# Substitutions in a nanobody designed against the UPF0235 protein Lisr_2582

Target, UPF0235 protein Lisr_2582 from Legionellales (possibly a single domain): MSSQADNDWYKILTDGIELFLYIKPGSKKNEIIGLHAGKLKIKVNSPPQEGKANKVLIKFLSSKCNIPRSRFILRKGENSRIKTLFIHCEPRQIFSALKKDLLNL

Starting nanobody: QVQLVESGGGLVQAGGTLKLSCAASGSIGSNYRLAWYRQAPGKQRELVASIISESNIAYADSVKGRFTISKDNAENTLYLRMNSLKPEDTAVYYCKAADLFGGPEDDYWGQGTQVTVSS

A model of the two together, with the target as the first chain:
């Protein structure tokens, strides 16, 4: 697949990293699936009810990356499947934690 | 193994311009974060600018609007154009290449190039 799409799902900032996500609620488990339209596709085990998918998403990523939930800021897409999520962290923490999921894309 | 060599530093008057280059001895993958750091006397090394792609660039607040980072993948070269230089920009400037999936011990650093801005 195109190597250009490999870099579209995130932006590294001086104080952290923004992730551009496509969220599919109503799944049996939380799972990073791959890239979809230049975004990181994540299935979440949550009904599509407002707010619940966002909480499940943040909890999933917080646990997977070992980063406190207080570091996560939902900047865009509170009521959308397309979300911009900012994380106050060293960006390498995201890539290290998600290495296996990302290298299979 | 990649070696990084900086050039383009020197003495310049305040308000002046310099262009730094960092030549890599080998090909840098698309997952590498390329960056310029600087270290002034008595201070810790600080990030100046970083680039992964044209759409994925970050600048320190102190240089935003004055400095421009870019790269030439065909020449394996990283650039820093520094405009409107100030005495507080005086430092040794280092280039860095970091594999996003690697650890800090796997980072490549250049030897540094001195930039001195006189008033």
């Amino acid at each position: 697949m195109s190597s250009q799409a490999d870099n579209d799902w995130y932006k590294i900032l001086t104080d952290g990293i923004e992730l551009f996500l496509y969220i599919k609620p109503g799944s049996k488990k939380n799972e990073i699936i791959g890239l979809h339209a230049g975004k990181l596709k994540i299935k979440v085990n949550s009904p599509p009810q407002e707010g619940k998918a966002n909480k499940v998403l943040i909890k999933f990523l917080s646990s997977k990356c070992n980063i406190p939930r207080s570091r996560f800021i939902l900047r865009k897409g509170e009521n959308s499947r397309i979300k911009t999520l900012f994380i106050h962290c060293e960006p390498r923490q995201i890539f290290s934690a998600l290495k296996k999921d990302l290298l299979n894309l | 193994q990649v070696q990084l060599v900086e050039s383009g530093g020197g003495l310049v008057q305040a308000g002046g311009t310099l262009k730094l280059s960092c030549a890599a001895s080998g090909s840098i993958g698309s997952n590498y974060r390329l960056a310029w750091y600087r270290q002034a006397p008595g201070k810790q090394r600080e990030l100046v600018a970083s680039i992964i792609s044209e759409s994925n660039i970050a600048y320190a607040d102190s240089v935003k609007g004055r400095f421009t980072i870019s790269k030439d993948n065909a020449e394996n070269t990283l650039y820093l154009r520094m405009n409107s230089l100030k005495p507080e920009d005086t430092a040794v400037y280092y280039c860095k290449a970091a594999d996003l999936f690697g650890g800090p011990e796997d980072d490549y650093w250049g030897q540094g190039t001195q930039v001195t801005v006189s008033s």

In the starting design, the nanobody meets two parts of the target. The first is a strand running from Tyr10 to Leu13. Nanobody Arg33 in CDR1 and Ile52 and Ala58 in CDR2 lie against it, while Asn56, also in CDR2, hydrogen-bonds to its backbone. The second is a helical surface bearing Arg92, Phe95, Lys99 and Leu102. Here CDR3 presents Leu100 and Phe101 and surrounds the target's Arg92 with polar partners.

All structures and outcomes described here are computed predictions, and none has been tested experimentally. Residues are numbered sequentially along each chain, without an antibody numbering scheme. Substitutions are always in the nanobody, and each variant is compared with its parent, the best design up to that point.

## 1. F101D

For the F101D variant, binding to the target probably deteriorates. In the parent, this CDR3 phenylalanine rests against target Phe95, Lys99 and Leu102, whereas the variant has no reliable binding mode. Aspartate might pair with the lysine, but it is short and costly to desolvate, which plausibly makes it a poor fit for a largely nonpolar patch.

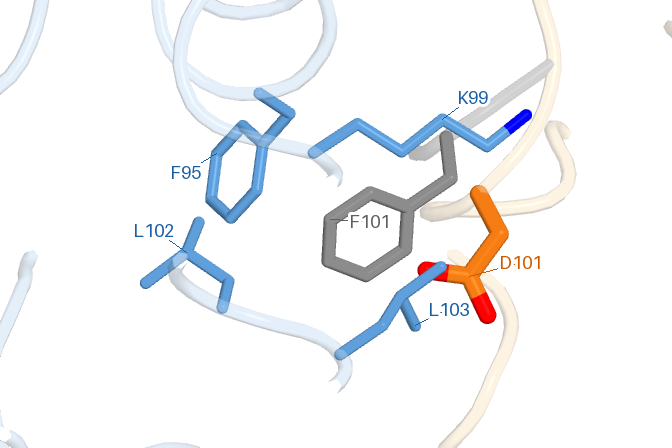
F101D overlaid on the parent's pose near target Phe95, Lys99, Leu102 and Leu103, with the old side chain gray, the new one orange and target residues blue. In every panel, a dashed line is a polar contact in that particular model; some don't hold up in repeat predictions, and the text doesn't count them.

## 2. L100K and F101I

The L100K/F101I mutant looks like a step backward in the predictions. Both original side chains contact target Phe95, and the variant cannot be placed with confidence. Lysine brings charge to a hydrophobic contact and isoleucine lacks the ring's broad face, so either could be responsible.

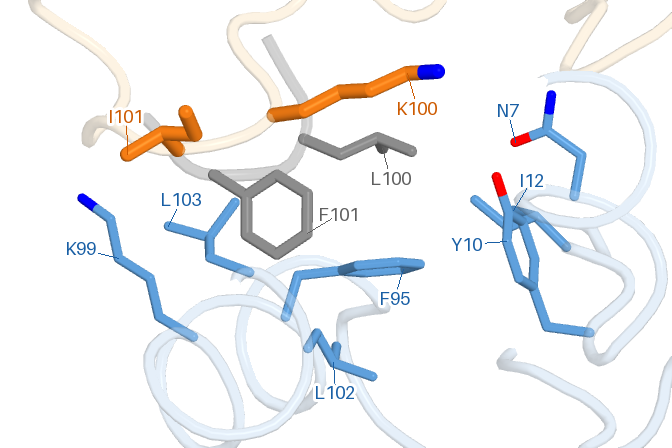
L100K and F101I overlaid on the parent's pose, with target Tyr10, Ile12, Phe95 and Lys99.

## 3. F101K

For F101K, the predicted outcome is a loss of affinity. The ring's contacts with the target helix give way to an uncertain pose. Since both charges now fare poorly here, the loss of aromatic packing is a likely common cause, perhaps compounded by repulsion from target Lys99.

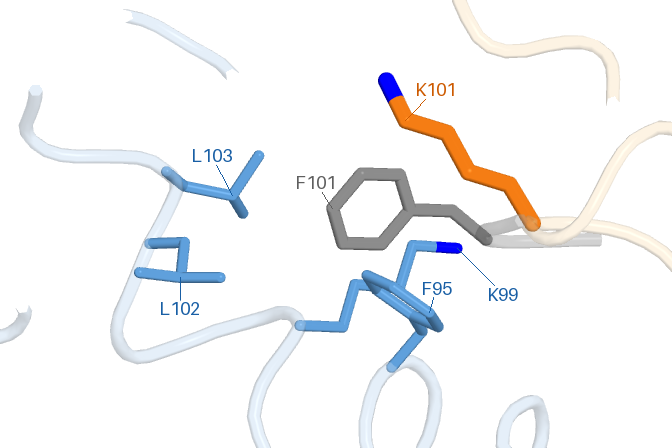
F101K beside target Phe95, Lys99, Leu102 and Leu103.

## 4. N31E, N56S and A58N

Against the target, the N31E/N56S/A58N variant is predicted to perform worse than the parent, and no dependable complex emerges. Nanobody Asn31, in CDR1, has no lasting contact to lose. Asn56, however, bonds to the backbone of target Tyr10 and Ile12 and leans on Lys11, while Ala58 meets target Leu13. Serine may be too short for those bonds, or the new asparagine too polar for the leucine.

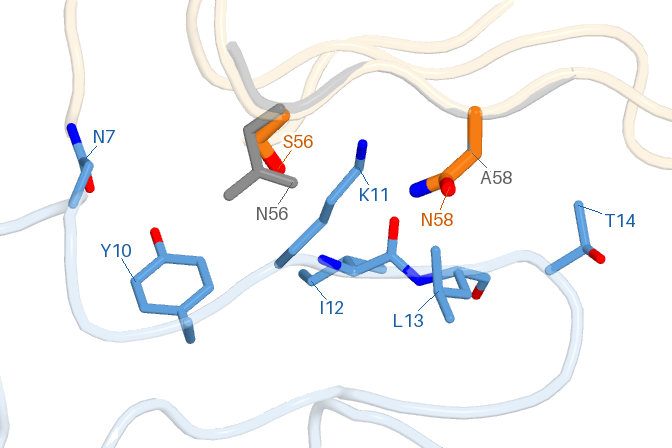
N56S and A58N overlaid on the parent's pose along target Tyr10 to Thr14.

## 5. N56I, F101L and G102T

With N56I, F101L and G102T, binding probably weakens. The pose becomes uncertain after changes to both halves of the interface. Isoleucine cannot make the side-chain hydrogen bonds of nanobody Asn56, leucine offers less surface than Phe101, and threonine restricts the backbone where Gly102 bonds to target Arg92. Their contributions cannot be separated.

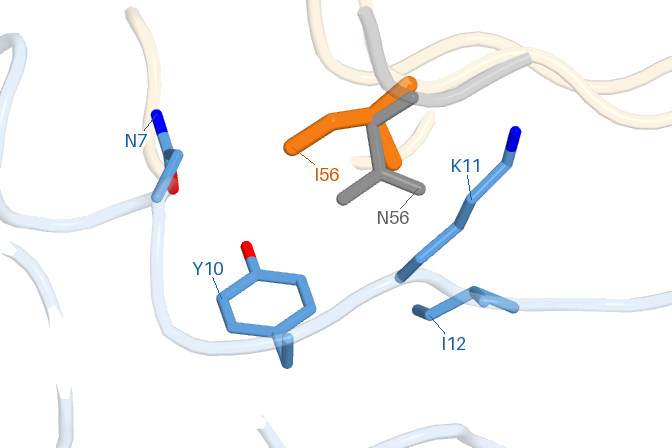
N56I overlaid on the parent's pose near target Asn7, Tyr10, Lys11 and Ile12.

## 6. S30T and D99V

The modelled S30T/D99V mutant looks like a setback and has no well-defined pose. In the parent, CDR1 Ser30 makes no persistent contact, while CDR3 Asp99 bonds to target Arg92 through its main chain. Valine keeps those main-chain atoms, but it may reshape the loop, and it removes a negative charge near the arginine. An effect of S30T cannot be excluded.

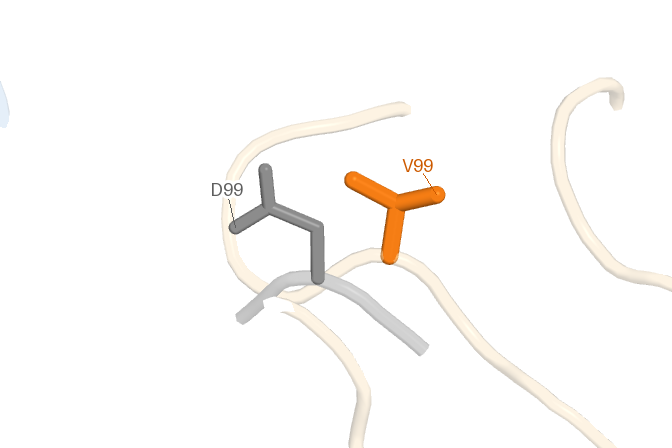
D99V, with no target residue close enough to be drawn.

## 7. I57T

For I57T, the prediction is a gain of affinity. This CDR2 position is peripheral, with isoleucine grazing target Lys11 and threonine grazing both Lys11 and Ile12. Nanobody Ile52 also gains packing against target Asn7. Threonine retains β-branching with less hydrophobic surface, which may help CDR2 settle along the strand. This variant becomes the parent.

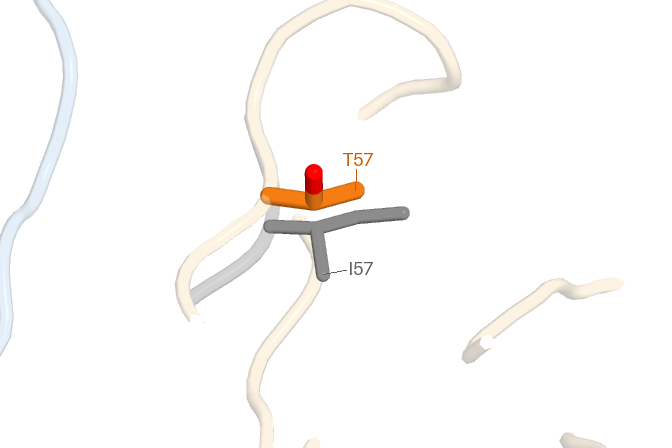
I57T, with no target residue near enough to appear.

## 8. I52L, L100E and F101V

The I52L/L100E/F101V variant is predicted to perform far worse than the parent, with no trustworthy placement. Nanobody Ile52 lies against target Asn7, Tyr10 and Ile12, and Leu100 now spans Tyr10, Ile12 and Phe95. Reshaping the first, charging the second and shrinking Phe101 plausibly disrupts much of the hydrophobic contact at once.

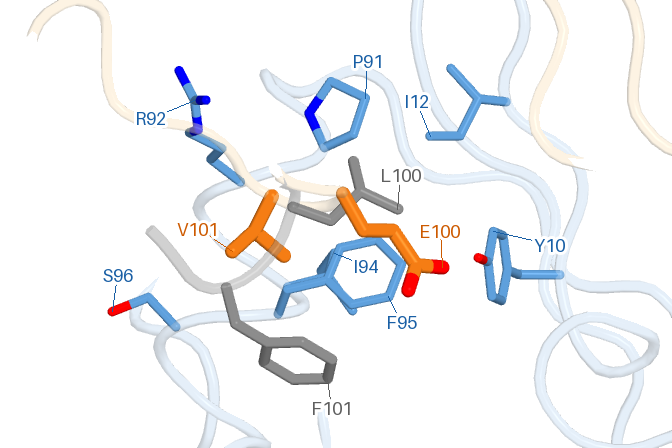
L100E and F101V overlaid on the parent's pose, with target Tyr10, Ile12, Arg92 and Phe95.

## 9. T57Y, F101L and D107E

For the T57Y/F101L/D107E variant, binding probably deteriorates, and the geometry of the complex is unresolved. Tyrosine adds bulk at the margin of CDR2, leucine removes the ring facing target Phe95, and glutamate lengthens the CDR3 side chain that forms a salt bridge with target Arg92. Any of these could disturb the fit.

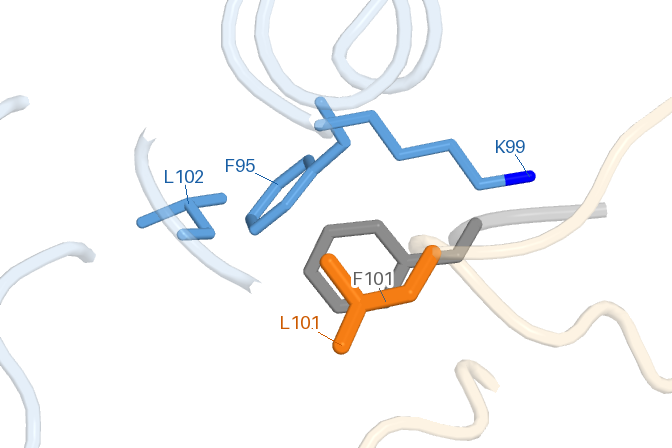
F101L beside target Phe95, Lys99 and Leu102.

## 10. R33Q

The R33Q mutant looks like an improvement in the predictions. Arginine in CDR1 packs against target Ile12, whereas glutamine only brushes it, so added contact does not explain the gain. Removing a positive charge beside a nonpolar residue, at a site that also carries target Lys11 and Arg92, may be the benefit. Gln33 is carried forward with Thr57.

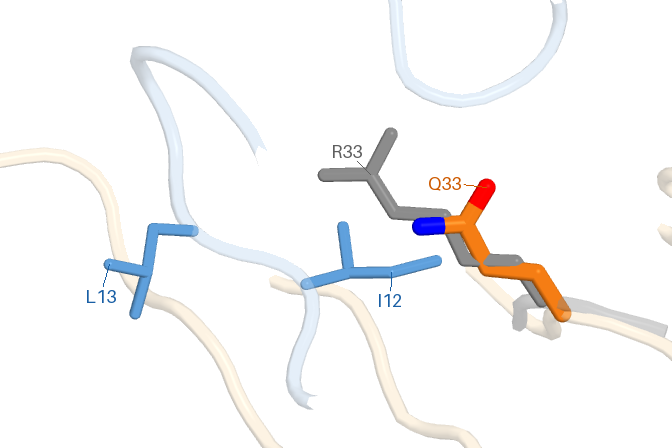
R33Q beside target Ile12 and Leu13.

## 11. N56F, F101Q and G102P

For N56F with F101Q and G102P, the predicted outcome is a large loss of affinity. In this parent, Phe101 also reaches target Leu103, and its backbone bonds to target Lys99. The variant replaces that ring with a polar amide, removes the strand-binding amide of Asn56 and constrains the backbone facing target Arg92 with proline. No convincing pose remains, and no single cause can be assigned.

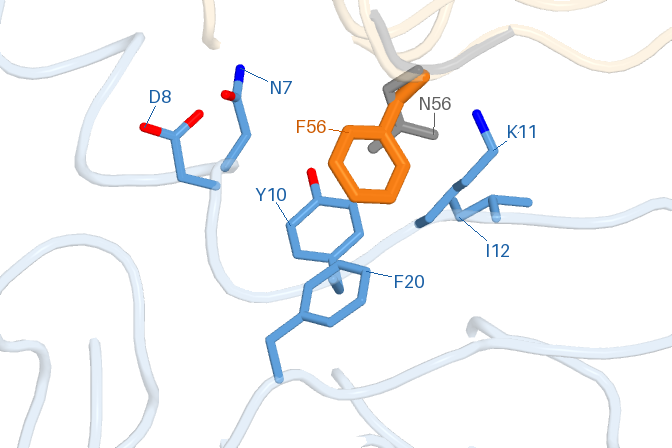
N56F overlaid on the parent's pose near target Asn7, Asp8, Tyr10, Lys11, Ile12 and Phe20.

## 12. N56V

Against the target, the N56V variant is expected to perform far worse than the parent. This substitution alone leaves the pose undetermined. Valine cannot hydrogen-bond to the backbone of target Tyr10 and Ile12, which suggests that these bonds hold CDR2 in register with the strand.

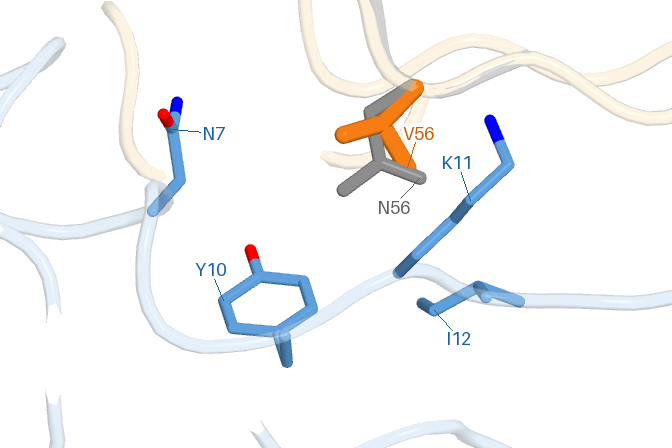
N56V overlaid on the parent's pose, with target Asn7, Tyr10, Lys11 and Ile12.

## 13. D99S and G103Y

With D99S and G103Y, binding probably declines. Nanobody Ser99 preserves the main-chain bond to target Arg92, and Tyr103, like the glycine it replaces, only skims that arginine. The contacts therefore leave the decline unexplained, although lost negative charge or a stiffer CDR3 could contribute.

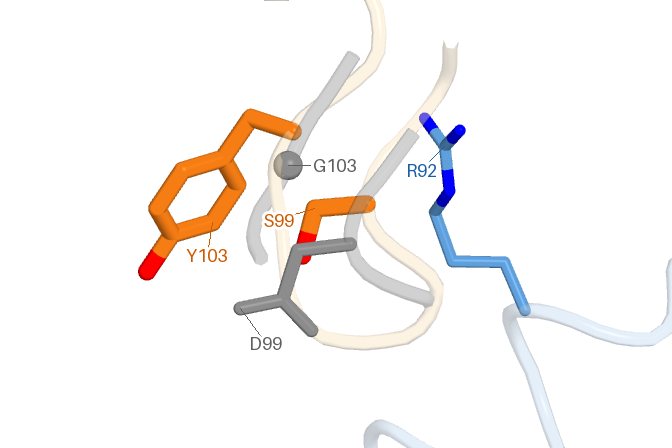
D99S and G103Y near target Arg92.

## 14. N56D

The modelled N56D mutant looks like a large step backward and has no reliable pose. Aspartate matches the shape of asparagine, but its side chain only accepts hydrogen bonds, and it carries a charge. Together with N56V, this suggests that the backbone of target Tyr10 and Ile12 needs a neutral partner able both to donate and to accept.

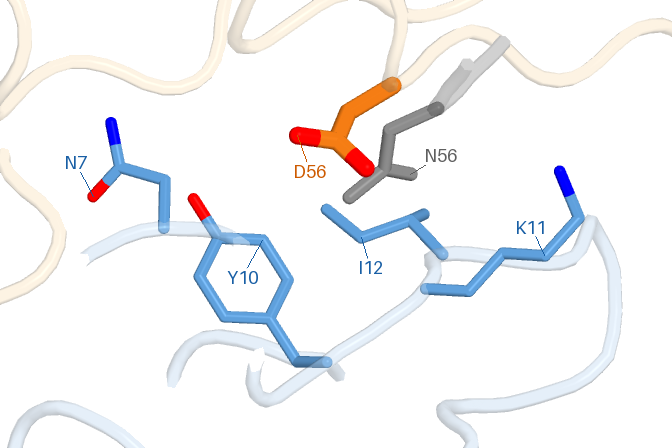
N56D beside target Asn7, Tyr10, Lys11 and Ile12.

## 15. Q33R, S55G and F101Y

For Q33R with S55G and F101Y, the prediction is a large loss of affinity, with no secure placement on the target. Q33R reverses a favorable substitution beside target Ile12. Glycine may loosen CDR2 where the backbone of Ser55 bonds to target Lys11, and tyrosine adds a hydroxyl to the ring facing the helix. The variant does not distinguish among these effects.

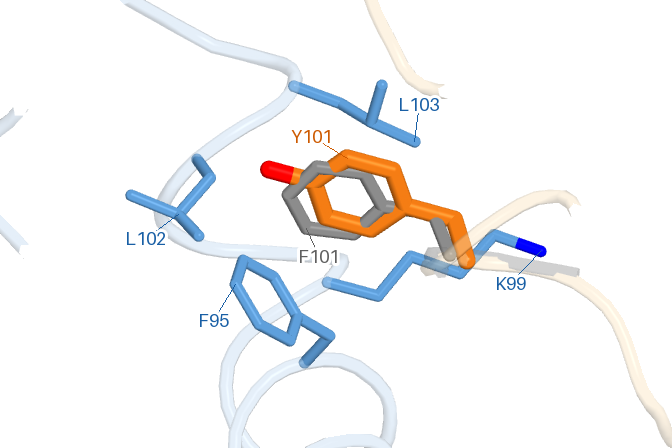
F101Y with target Phe95, Lys99, Leu102 and Leu103.

## 16. Y59H and F101Y

The Y59H/F101Y variant is predicted to perform better than the parent. Nanobody Tyr101 keeps the packing on target Phe95, Lys99, Leu102 and Leu103, though not the backbone bond to Lys99. In CDR2, His59 grazes target Thr14 as tyrosine did.

Elsewhere, nanobody Leu47 meets target Thr14, Ala58 meets Ile12 and the Thr57 backbone bonds to Lys11, while Ile52 leaves Asn7. Neither substitution can be credited alone, but tyrosine is evidently tolerated at position 101, so the preceding loss more likely involves Q33R or S55G. His59 and Tyr101 are both retained.

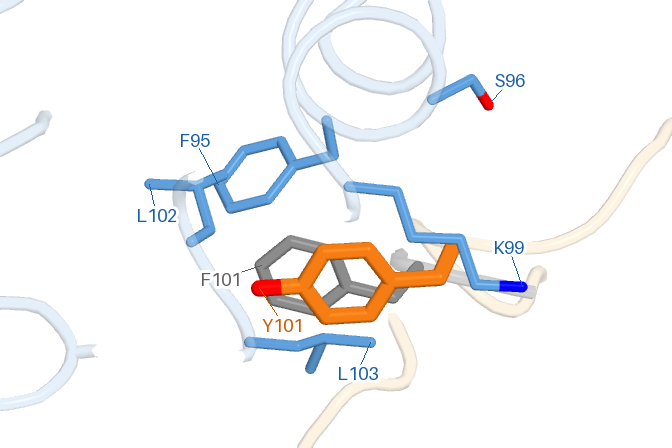
F101Y beside target Phe95, Ser96, Lys99, Leu102 and Leu103.

## 17. I51Y and L100Q

For the I51Y/L100Q variant, binding probably deteriorates sharply. The pose shifts, and CDR2 position 51 loses its faint contact with target Ile12. Nanobody Leu100 rests on target Pro91 and Phe95, whereas Gln100 packs on Tyr10 and Phe95 and hydrogen-bonds to Tyr10.

Nanobody Gln33 also engages target Tyr10, and the Ser30 backbone bonds to Asn7. However, Ile52 leaves target Ile12, and Asn56 loses both its bond to Ile12 and its packing on Lys11. The new polar contacts apparently cannot compensate for this weaker hold on the strand.

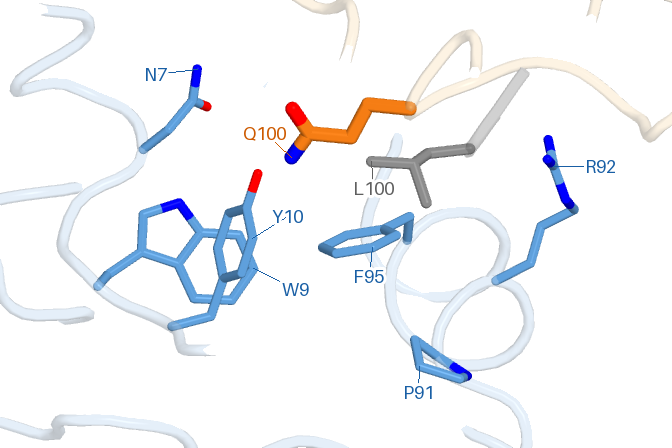
L100Q among target Asn7, Trp9, Tyr10, Pro91, Arg92 and Phe95.

## 18. I28L, I52V and G103S

The I28L/I52V/G103S mutant looks like an advance in the predictions. Position 28 in CDR1 still has no stable contact, and nanobody Ser103 only skims target Arg92, as glycine did. Val52 packs on target Asn7 and Tyr10, where isoleucine met Tyr10 and Ile12.

Nanobody Leu100 gains contact with target Tyr10 and Ile12 and the Ser30 backbone bonds to Asn7, while Ala58 leaves Ile12. The smaller valine may make room for Leu100, although its effect is not isolated. All three substitutions are kept.

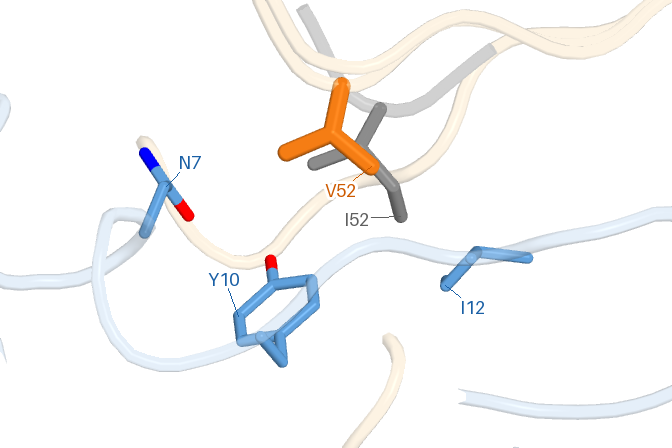
I52V beside target Asn7, Tyr10 and Ile12.

## What the target wants from a binder

The best design overall carries I28L, R33Q, I52V, I57T, Y59H, F101Y and G103S. It is predicted to bind far better than the starting nanobody, and its interface is modelled with confidence.

Final nanobody: QVQLVESGGGLVQAGGTLKLSCAASGSLGSNYQLAWYRQAPGKQRELVASIVSESNTAHADSVKGRFTISKDNAENTLYLRMNSLKPEDTAVYYCKAADLYGSPEDDYWGQGTQVTVSS

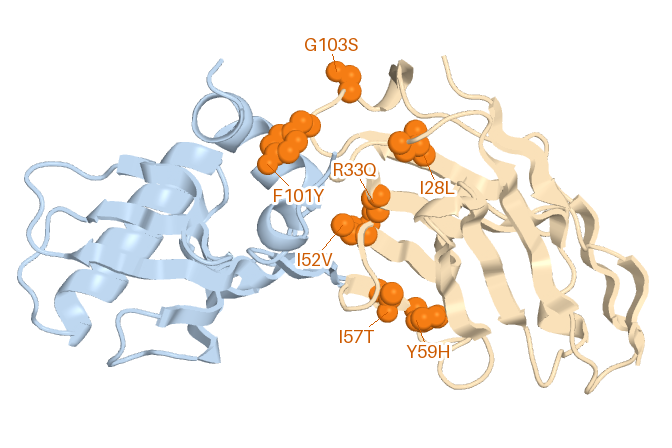
The whole final complex, with the target pale blue, the nanobody pale orange and side chains that differ from the start as orange spheres.

Along the target strand, the predictions favor asparagine at nanobody position 56, bonded to the backbone of Tyr10 and Ile12. Even the similarly shaped aspartate is a poor replacement. Compact side chains surround it, with Val52 against target Asn7 and Tyr10, Ala58 against Leu13, and Thr57 at the margin. Neutral glutamine is preferred to arginine at position 33.

On the helix, they favor phenylalanine or tyrosine at nanobody position 101, covering target Phe95, Lys99 and Leu103. Beside it, hydrophobic Leu100 links Phe95 to the strand's Tyr10 and Ile12. Target Arg92 is held by the backbones of nanobody Asp99 and Gly102, packing from Pro104 and a salt bridge from Asp107. Nanobody Lys96 places a like charge near that arginine, a possible liability that no variant examines.

The clearest changes to avoid are replacement of Asn56 and a charged side chain at position 101. With less certainty, because they occur only in combination, the predictions also disfavor aliphatic residues at 101, polar or charged residues at 100, and replacement of Asp99, Gly102 or Asp107.